# Substitutions in an antibody Fv against a DUF6898 protein

The target was a DUF6898 domain-containing protein from Rhodospirillales.

Target sequence: MAGDIDVGEVLFEFIRVGNAVKVTAFHVPTLTEISIVGARGASEAHLKLLGLKRLEYVLAKQRGEG

Starting Fv, numbered sequentially along each chain: VH: QVQLVQSGAEVKKPGASVKVSCKASGYTFTNHGINWVRQATGQGLEWMGGMIPAFDIIGYAQKFQGRVTMTTNTAISTAYMELSSLRSEDTAVYYCVRELPLGPLHAFTGVYDPWGQGTLVTVSS VL: QSVLTQPPSASGTPGQRVTISCSGSSSIGDDTKISWYQQLPGTAPKLLIYSNNKRPSGVPDRFSGSKSGTSASLAIGGLQSEDEADYYCAAPDDNVALLVVFGGGTRLTVL

The predicted pose of the binder on its target:
């Protein structure tokens, strides 16, 4: 079981585009930025979790972890 | 030696509010989720709400929306749950729980370890 | 919101293997991870199994978990009197952010 994990800083930006929300997540330690599109009615918590999931996937691909 | 230590038992009248504290030790407080789960006598476990401080994420169960507020004081590694407009059916043991990540950004896991010792809140006239 | 269904009770004698089921109603997909908690009388719940089949440090290997589709199972081999407790399964909900759904609990009696 993992002990203490250093998560680093992530910055979020939300931009409404019609019936959708563009969610941008920026991982400060690696200068990695991703964007996803979420439903306009989704909660902020849900949108942040989606952004984190996408960012984690991209960071893993950068390190060759798949 | 990760620990969550909760404030002591409370007796409240209907209509009052209660604020339960949960002091964390043995880990970096902001890196892990903190959630609140209650259990009425002889009943099952019921999720009330939770937060992931590192990402400023918070959510409440619909049943408690408008009556519950969950906050933290990160300087003293302490989480709080406040429940207002108490009713007799709110009599329960209230637990804080740490939510373990399964990766640096994989913070919503549903894995609760450890649990606080519980705080009995009794609501009676 | 998902519903996790457990039998309300289970029983066995010392040395037996018992199994406690946990069935999802909806929103429990193939990728959803199940955890199990043991609650001894008068105590807080304790993590027993996470990620379907993994044991935290300190949990004996006679406890094991499995998941197939929307159904999960906790098995307790070599049953002991101290295993008499309530057992809960839990899973994060696929639709409601941060929500963790608990099963109704199974009371295990060791005869």
């Amino acid at each position: 079981m993992a002990g203490d994990i250093d998560v680093g800083e992530v910055l979020f930006e939300f931009i409404r585009v019609g019936n959708a929300v563009k969610v941008t997540a920026f991982h400060v330690p690696t200068l990695t930025e991703i964007s996803i599109v979420g439903a306009r009615g989704a909660s902020e918590a849900h949108l942040k979790l989606l952004g984190l999931k996408r960012l984690e996937y991209v960071l893993a691909k950068q390190r060759g972890e798949g | 030696q990760v620990q969550l230590v909760q404030s002591g038992a409370e007796v409240k009248k209907p209509g009052a509010s209660v604020k339960v504290s949960c002091k964390a030790s043995g880990y970096t407080f902001t890196n892990h989720g903190i959630n609140w789960v209650r259990q009425a006598t002889g009943q099952g476990l019921e999720w009330m709400g939770g937060m992931i401080p590192a990402f400023d994420i918070i959510g409440y169960a619909q049943k408690f929306q408008g009556r519950v507020t969950m906050t933290t004081n990160t300087a003293i590694s302490t989480a709080y749950m406040e429940l207002s407009s108490l009713r007799s059916e709110d009599t329960a043991v209230y637990y804080c729980v740490r939510e373990l990540p399964l990766g640096p950004l994989h913070a919503f896991t549903g894995v609760y370890d450890p649990w606080g010792q519980g705080t009995l809140v009794t609501v009676s006239s | 919101q998902s519903v996790l269904t457990q039998p309300p009770s289970a029983s066995g004698t010392p040395g037996q293997r018992v199994t406690i089921s946990c069935s999802g109603s909806s929103s429990i997909g193939d990728d959803t991870k199940i955890s199990w908690y043991q609650q001894l009388p008068g105590t807080a719940p304790k993590l027993l199994i996470y990620s379907n089949n993994k044991r935290p440090s300190g949990v004996p290997d006679r406890f094991s978990g499995s998941k197939s589709g929307t159904s999960a199972s906790l098995a307790i081999g070599g049953l002991q009197s101290e295993d008499e407790a309530d057992y809960y399964c839990a899973a994060p909900d696929d639709n409601v952010a941060l929500l963790v759904v608990f099963g109704g609990g199974t009371r295990l009696t060791v005869l």

Every structure and outcome here came from computation rather than an assay.

## Heavy H32→R + I57→Y + P104→Y

The heavy H32→R + I57→Y + P104→Y variant showed far poorer predicted binding. Heavy H32 had grazed target G3, D4 and I5, heavy I57 had rested on target A45, K48 and L49, and heavy P104 on target I5. The larger side chains may have crowded these sites, but no reliable complex emerged to check.

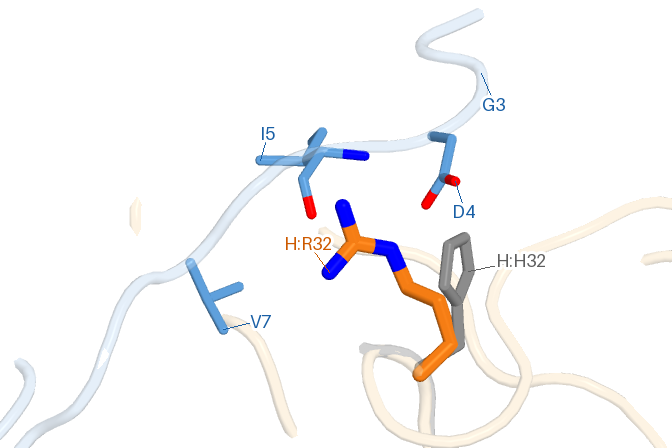
Heavy H32→R overlaid on the parent pose, old side chain gray and new orange, with target G3, D4, I5 and V7 in blue. The close-ups each come from a single predicted structure, whose polar contacts are dashed; the description keeps to bonds found in a majority of the models.

## Heavy I57→M + F108→A

The heavy I57→M + F108→A variant was predicted to bind the target much worse. Both original residues had leaned on target L49. Pairing a flexible methionine with the loss of a ring could have loosened that hydrophobic patch, although the variant's placement was uncertain.

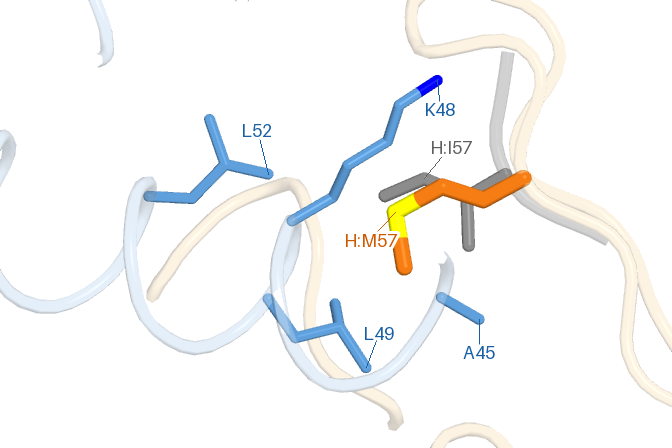
Heavy I57→M on the parent pose, near target A45, K48, L49 and L52.

## Heavy I58→E + A107→L

In the predictions, heavy I58→E + A107→L appeared to boost binding, and this variant became the parent sequence. Heavy position 58 only brushed target A45, before and after. Heavy L107 just reached target V7 and L52, whereas alanine had made no steady contact. That hydrophobic reach may have outweighed a lost hydrogen bond from the heavy D56 backbone to target K48, but neither substitution was tried alone.

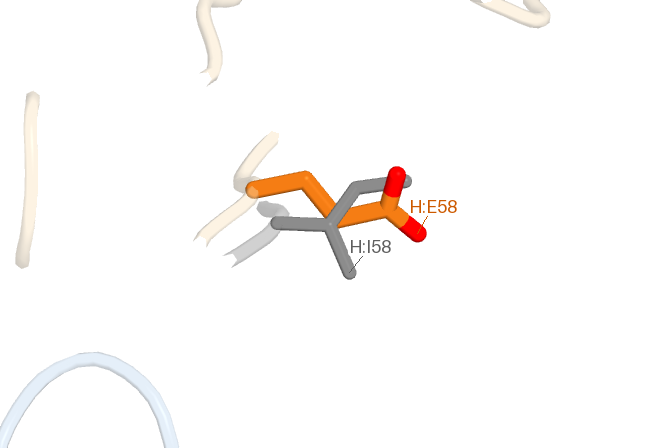
Heavy I58→E, with no target residue near enough to draw.

## Heavy N31→F + P104→E + L107→Y

What heavy N31→F + P104→E + L107→Y did, basically, was sharply reduce predicted binding. No dependable pose remained. Phenylalanine could not reproduce the hydrogen bond from heavy N31 to the target I5 backbone, and target E56 may have repelled the new glutamate.

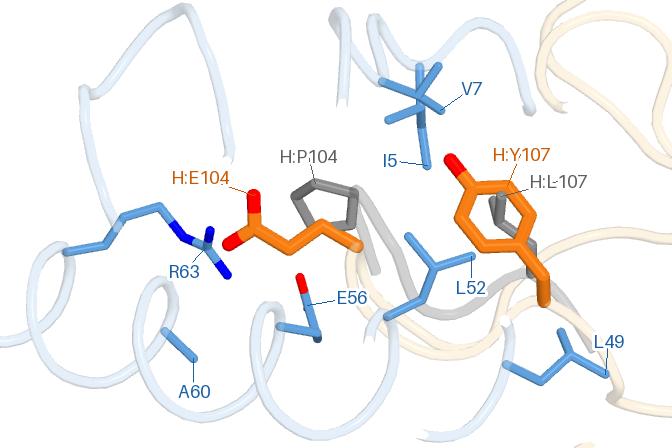
Heavy P104→E + L107→Y on the parent pose, near target V7, L52, E56 and R63.

## Heavy P101→G + light N95→M + light A97→V

The binder bearing heavy P101→G + light N95→M + light A97→V outperformed the parent sequence in the predictions and replaced it. Heavy G101 gave up target I5, light M95 lost a faint contact with target H46, and light V97 still covered target A45 and H46.

Elsewhere, heavy P104 settled against target L59 and A60, heavy N31 gained a hydrogen bond to the target V7 backbone, and heavy F108 left target L49. Glycine may have let CDR-H3 reseat along the helix, though its contribution was not isolated.

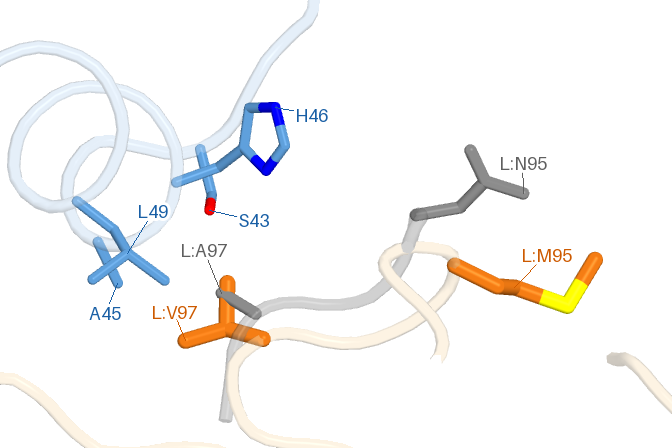
Light A97→V + N95→M beside target S43, A45, H46 and L49.

## Heavy L105→I

The heavy L105→I variant showed poorer computed binding. Isoleucine kept target L55 and E56 but traded L59 for L52, while heavy F55 and I57 lost their packing against target V7 and L49, respectively. Branching nearer the backbone probably shifted the fit, and new contacts from heavy L107 and F108 did not compensate.

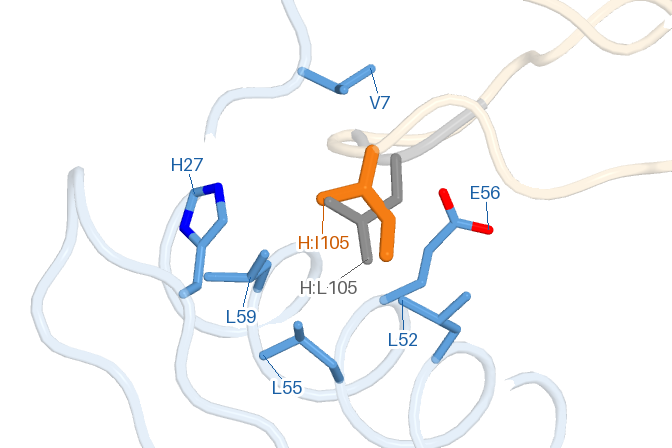
Heavy L105→I among target L52, L55, E56 and L59.

## Heavy N31→E + P104→K + L107→V

The heavy N31→E + P104→K + L107→V variant bound the target far worse in the modelling, with no convincing placement. Heavy N31 had donated hydrogen bonds to the target backbone at I5 and V7, which a glutamate side chain could not do. Lysine and the shorter valine may also have unsettled CDR-H3 around target E56.

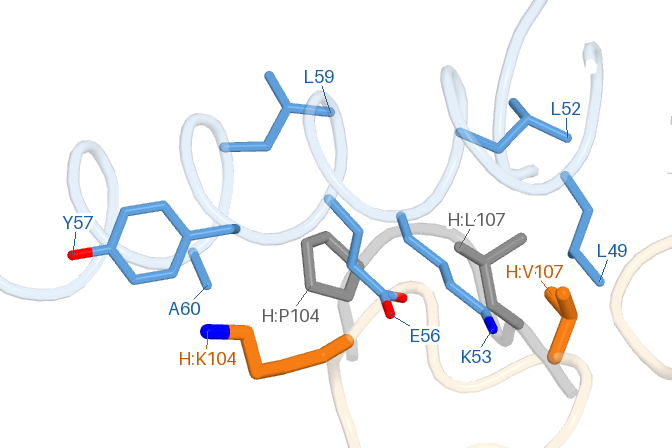
Heavy P104→K + L107→V on the parent pose, near target L52, K53, E56 and L59.

## Heavy P104→I

As modelled, heavy P104→I appeared to compromise binding. Proline had nestled against target E56, L59, A60 and R63; isoleucine packed against only L59 and R63. Its backbone gained a hydrogen bond to target E56, but heavy H106 lost one. The proline ring plausibly held the loop in a shape that suited this helix.

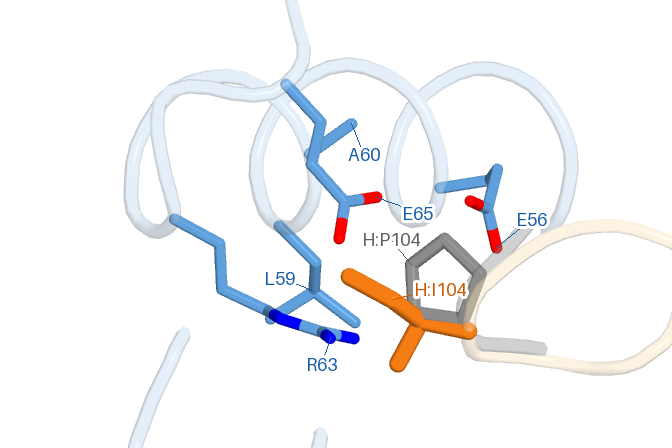
Heavy P104→I beside target E56, L59, A60 and R63.

## Heavy P104→I + light V97→A

The net effect of heavy P104→I + light V97→A was to reduce predicted binding. Light A97 kept valine's contacts with target A45 and H46. Heavy I104 reached target A60 this time, yet heavy H106 again lost its backbone bond to target E56, suggesting the same cost of removing proline.

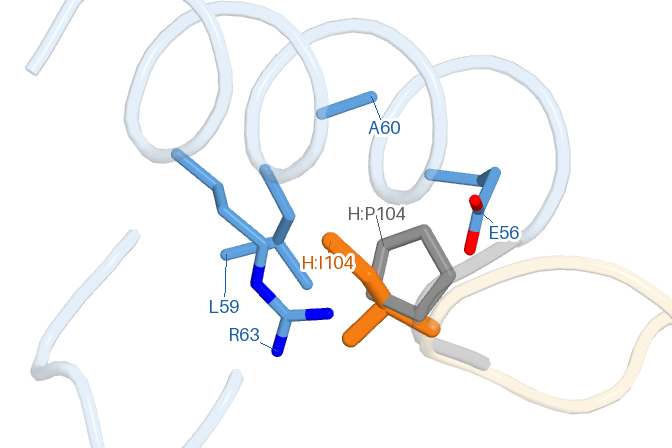
Heavy P104→I with target E56, L59, A60 and R63.

## Heavy L105→I + H106→L + L107→A

The binder bearing heavy L105→I + H106→L + L107→A fell far below the parent sequence in predicted binding and could not be placed reliably. All three original residues had hydrogen-bonded to target E56 through their backbones. Changing their side chains may have distorted that cradle, and alanine offered little to cover target L52 and K53.

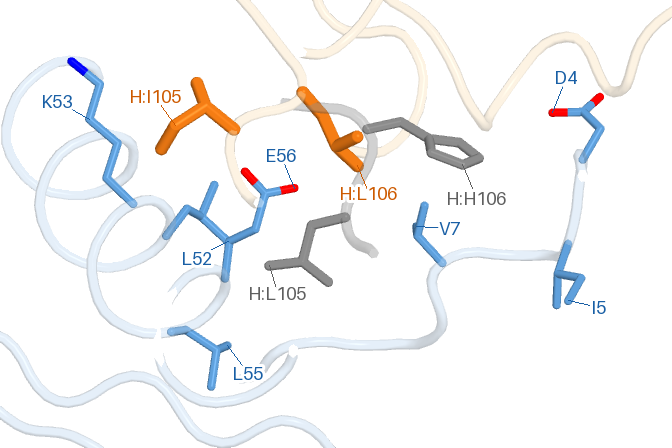
Heavy L105→I + H106→L on the parent pose, near target V7, L52, L55 and E56.

## Heavy H106→F + L107→A

The heavy H106→F + L107→A variant showed much poorer modelled binding. Even with heavy L105 intact, no trustworthy complex formed. Phenylalanine removed histidine's polar ring nitrogens near target V7, and alanine removed bulk beside target L52 and K53; either could have been responsible.

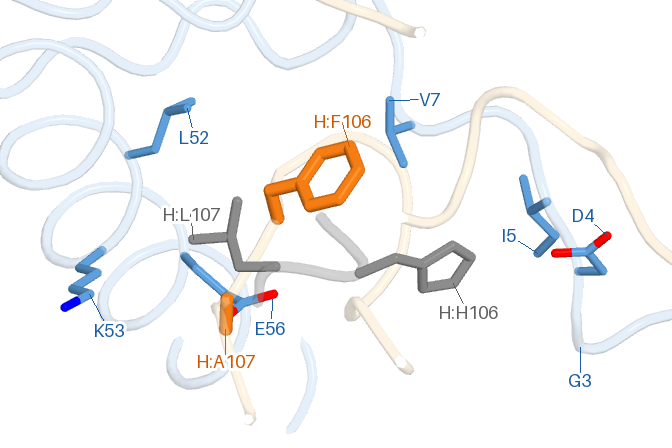
Heavy H106→F + L107→A on the parent pose, near target D4, V7, L52 and E56.

## Heavy I57→L + P104→L

The heavy I57→L + P104→L variant was computed to bind the target far worse. Heavy L57 kept target K48 but exchanged L49 for A45. Heavy L104 made a backbone hydrogen bond to target E56 and retained none of proline's packing. Hydrophobicity alone seemed insufficient without the matching shape.

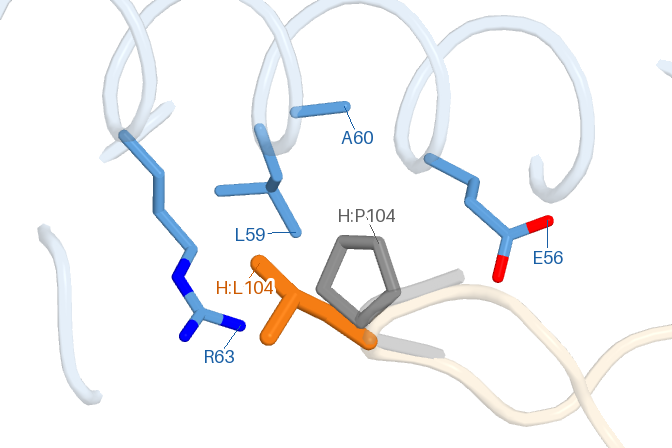
Heavy P104→L beside target E56, L59, A60 and R63.

## Heavy T28→L + F108→G

By prediction, heavy T28→L + F108→G appeared to boost binding, and both substitutions entered the parent sequence. Heavy L28 lost threonine's side-chain hydrogen bond to target D4, kept the backbone one, and spread across target M1, D4, I5 and D6. Heavy N31 lost its bond to target I5. Heavy position 108 had no steady contact either way, so the leucine's packing was the likelier, though unproven, explanation.

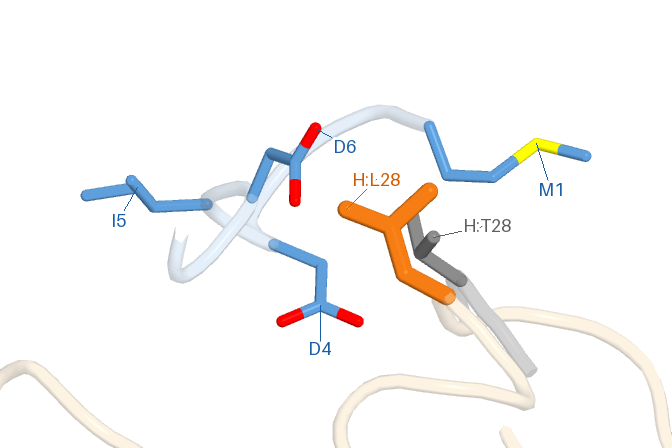
Heavy T28→L beside target M1, D4, I5 and D6.

## Heavy Y27→G + light V97→S + light L98→I

What heavy Y27→G + light V97→S + light L98→I did was greatly reduce predicted binding, leaving the pose unresolved. Serine put a hydroxyl where valine had covered target A45 and H46. Heavy Y27 and light L98 had only skimmed the target, so any cost there may have involved loop structure.

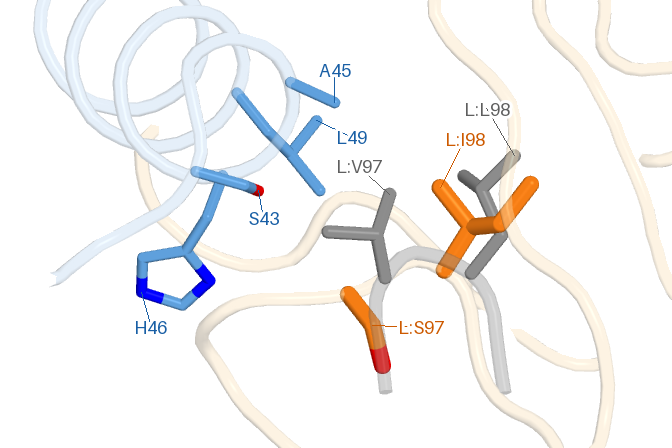
Light V97→S + L98→I on the parent pose, near target S43, A45, H46 and L49.

## Heavy F55→E + L105→N + L107→K

The binder bearing heavy F55→E + L105→N + L107→K was predicted to underperform the parent sequence badly, and found no settled pose. Heavy F55 had covered target V7, V10 and L52, while the two leucines had lined the target helix from L52 to L59. Burying charged or polar groups there was probably costly.

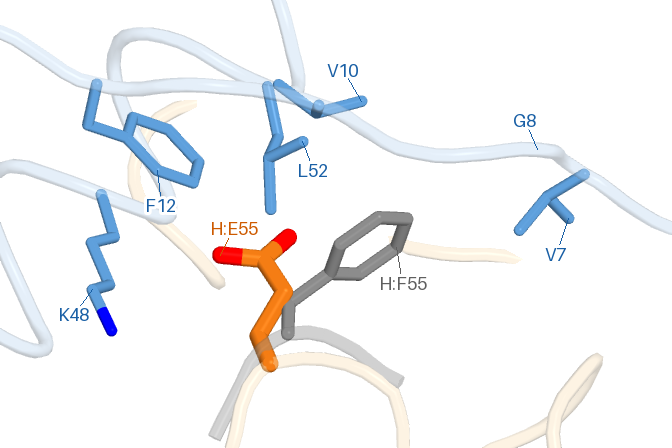
Heavy F55→E on the parent pose, near target V7, V10, K48 and L52.

## Heavy F55→D + L105→E

The heavy F55→D + L105→E variant showed far poorer predicted binding, again without a credible complex. Two carboxylates replaced side chains that had faced target valines and leucines. They would have resisted shedding water, and target E56 may have repelled heavy E105.

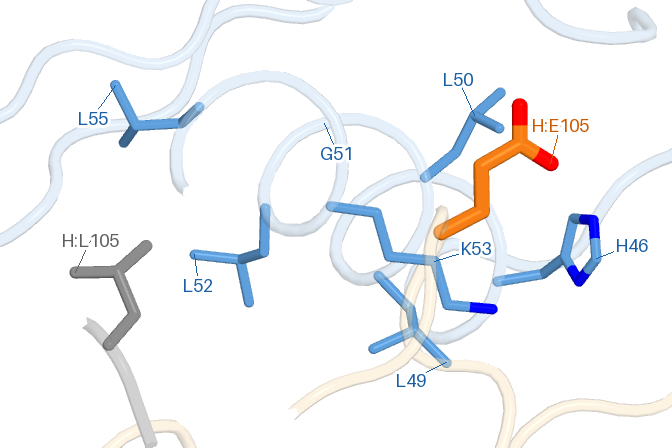
Heavy L105→E on the parent pose, near target L49, L52, K53 and L55.

## Heavy F55→T + G103→F

The heavy F55→T + G103→F variant bound the target much worse in the calculations. Threonine was probably too short to bridge target V7, V10 and L52, and a ring may not have fitted where heavy G103 had grazed target E56. The geometry was too uncertain to separate these possibilities.

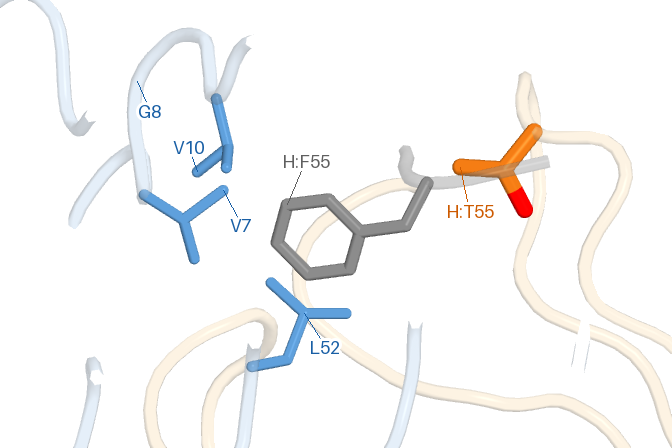
Heavy F55→T on the parent pose, near target V7, G8, V10 and L52.

## Heavy A54→I

In the modelling, heavy A54→I appeared to boost binding, and it was kept. Alanine had scarcely reached target V7, whereas isoleucine packed against it, apparently extending the hydrophobic patch beside heavy F55. Heavy H32 also gained packing against target D4.

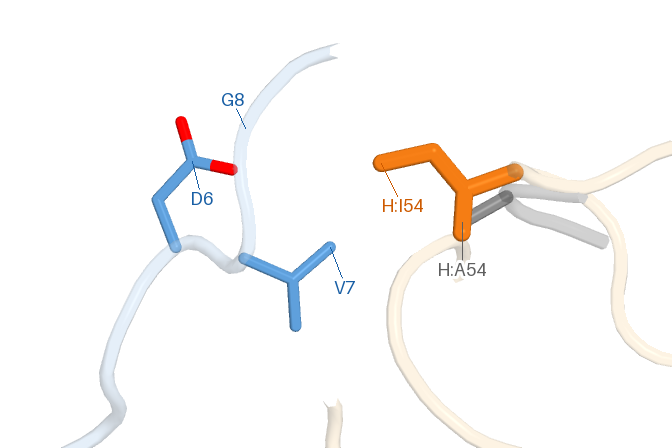
Heavy A54→I beside target D6, V7 and G8.

## The accumulated substitutions

The best design carried heavy T28→L + A54→I + I58→E + P101→G + A107→L + F108→G and light N95→M + A97→V. It was predicted to bind far better than the starting Fv, through a confidently modelled interface.

Final sequence: VH: QVQLVQSGAEVKKPGASVKVSCKASGYLFTNHGINWVRQATGQGLEWMGGMIPIFDIEGYAQKFQGRVTMTTNTAISTAYMELSSLRSEDTAVYYCVRELGLGPLHLGTGVYDPWGQGTLVTVSS VL: QSVLTQPPSASGTPGQRVTISCSGSSSIGDDTKISWYQQLPGTAPKLLIYSNNKRPSGVPDRFSGSKSGTSASLAIGGLQSEDEADYYCAAPDDMVVLLVVFGGGTRLTVL

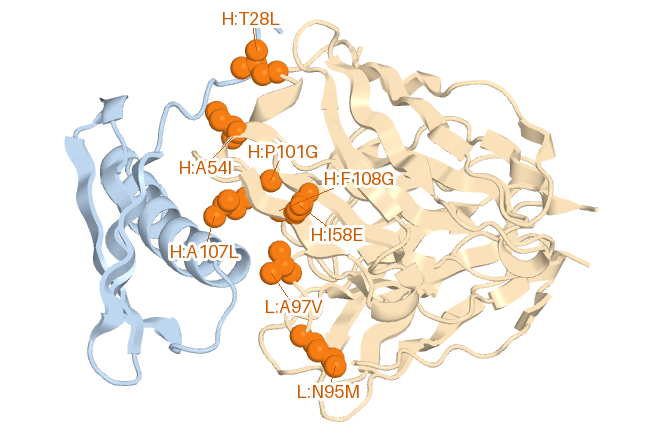
The whole final complex, target pale blue and binder pale orange, with substituted side chains as orange spheres.

Along the target's N-terminal loop, the predictions favored aliphatic packing combined with hydrogen bonds. Heavy L28 lay against target D4 and D6, and heavy I54 against target V7. Heavy N31 bonded to the target V7 backbone, and heavy H32 and H106 to target D4.

Along the helix, they favored well-fitted hydrophobic side chains: aromatic heavy F55 bridging target V7, V10 and L52, heavy I57 on target K48 and L49, and light V97 on target A45, H46 and L49. Heavy P104, L105 and L107 covered the helix from L52 to R63, while the backbone of heavy residues 105 to 107 held target E56.

The predictions argued against replacing heavy P104 or L105, even with isoleucine. They also disfavored polar or charged residues at heavy 55 and 105 and smaller ones at heavy 107, although that evidence came only from combined substitutions.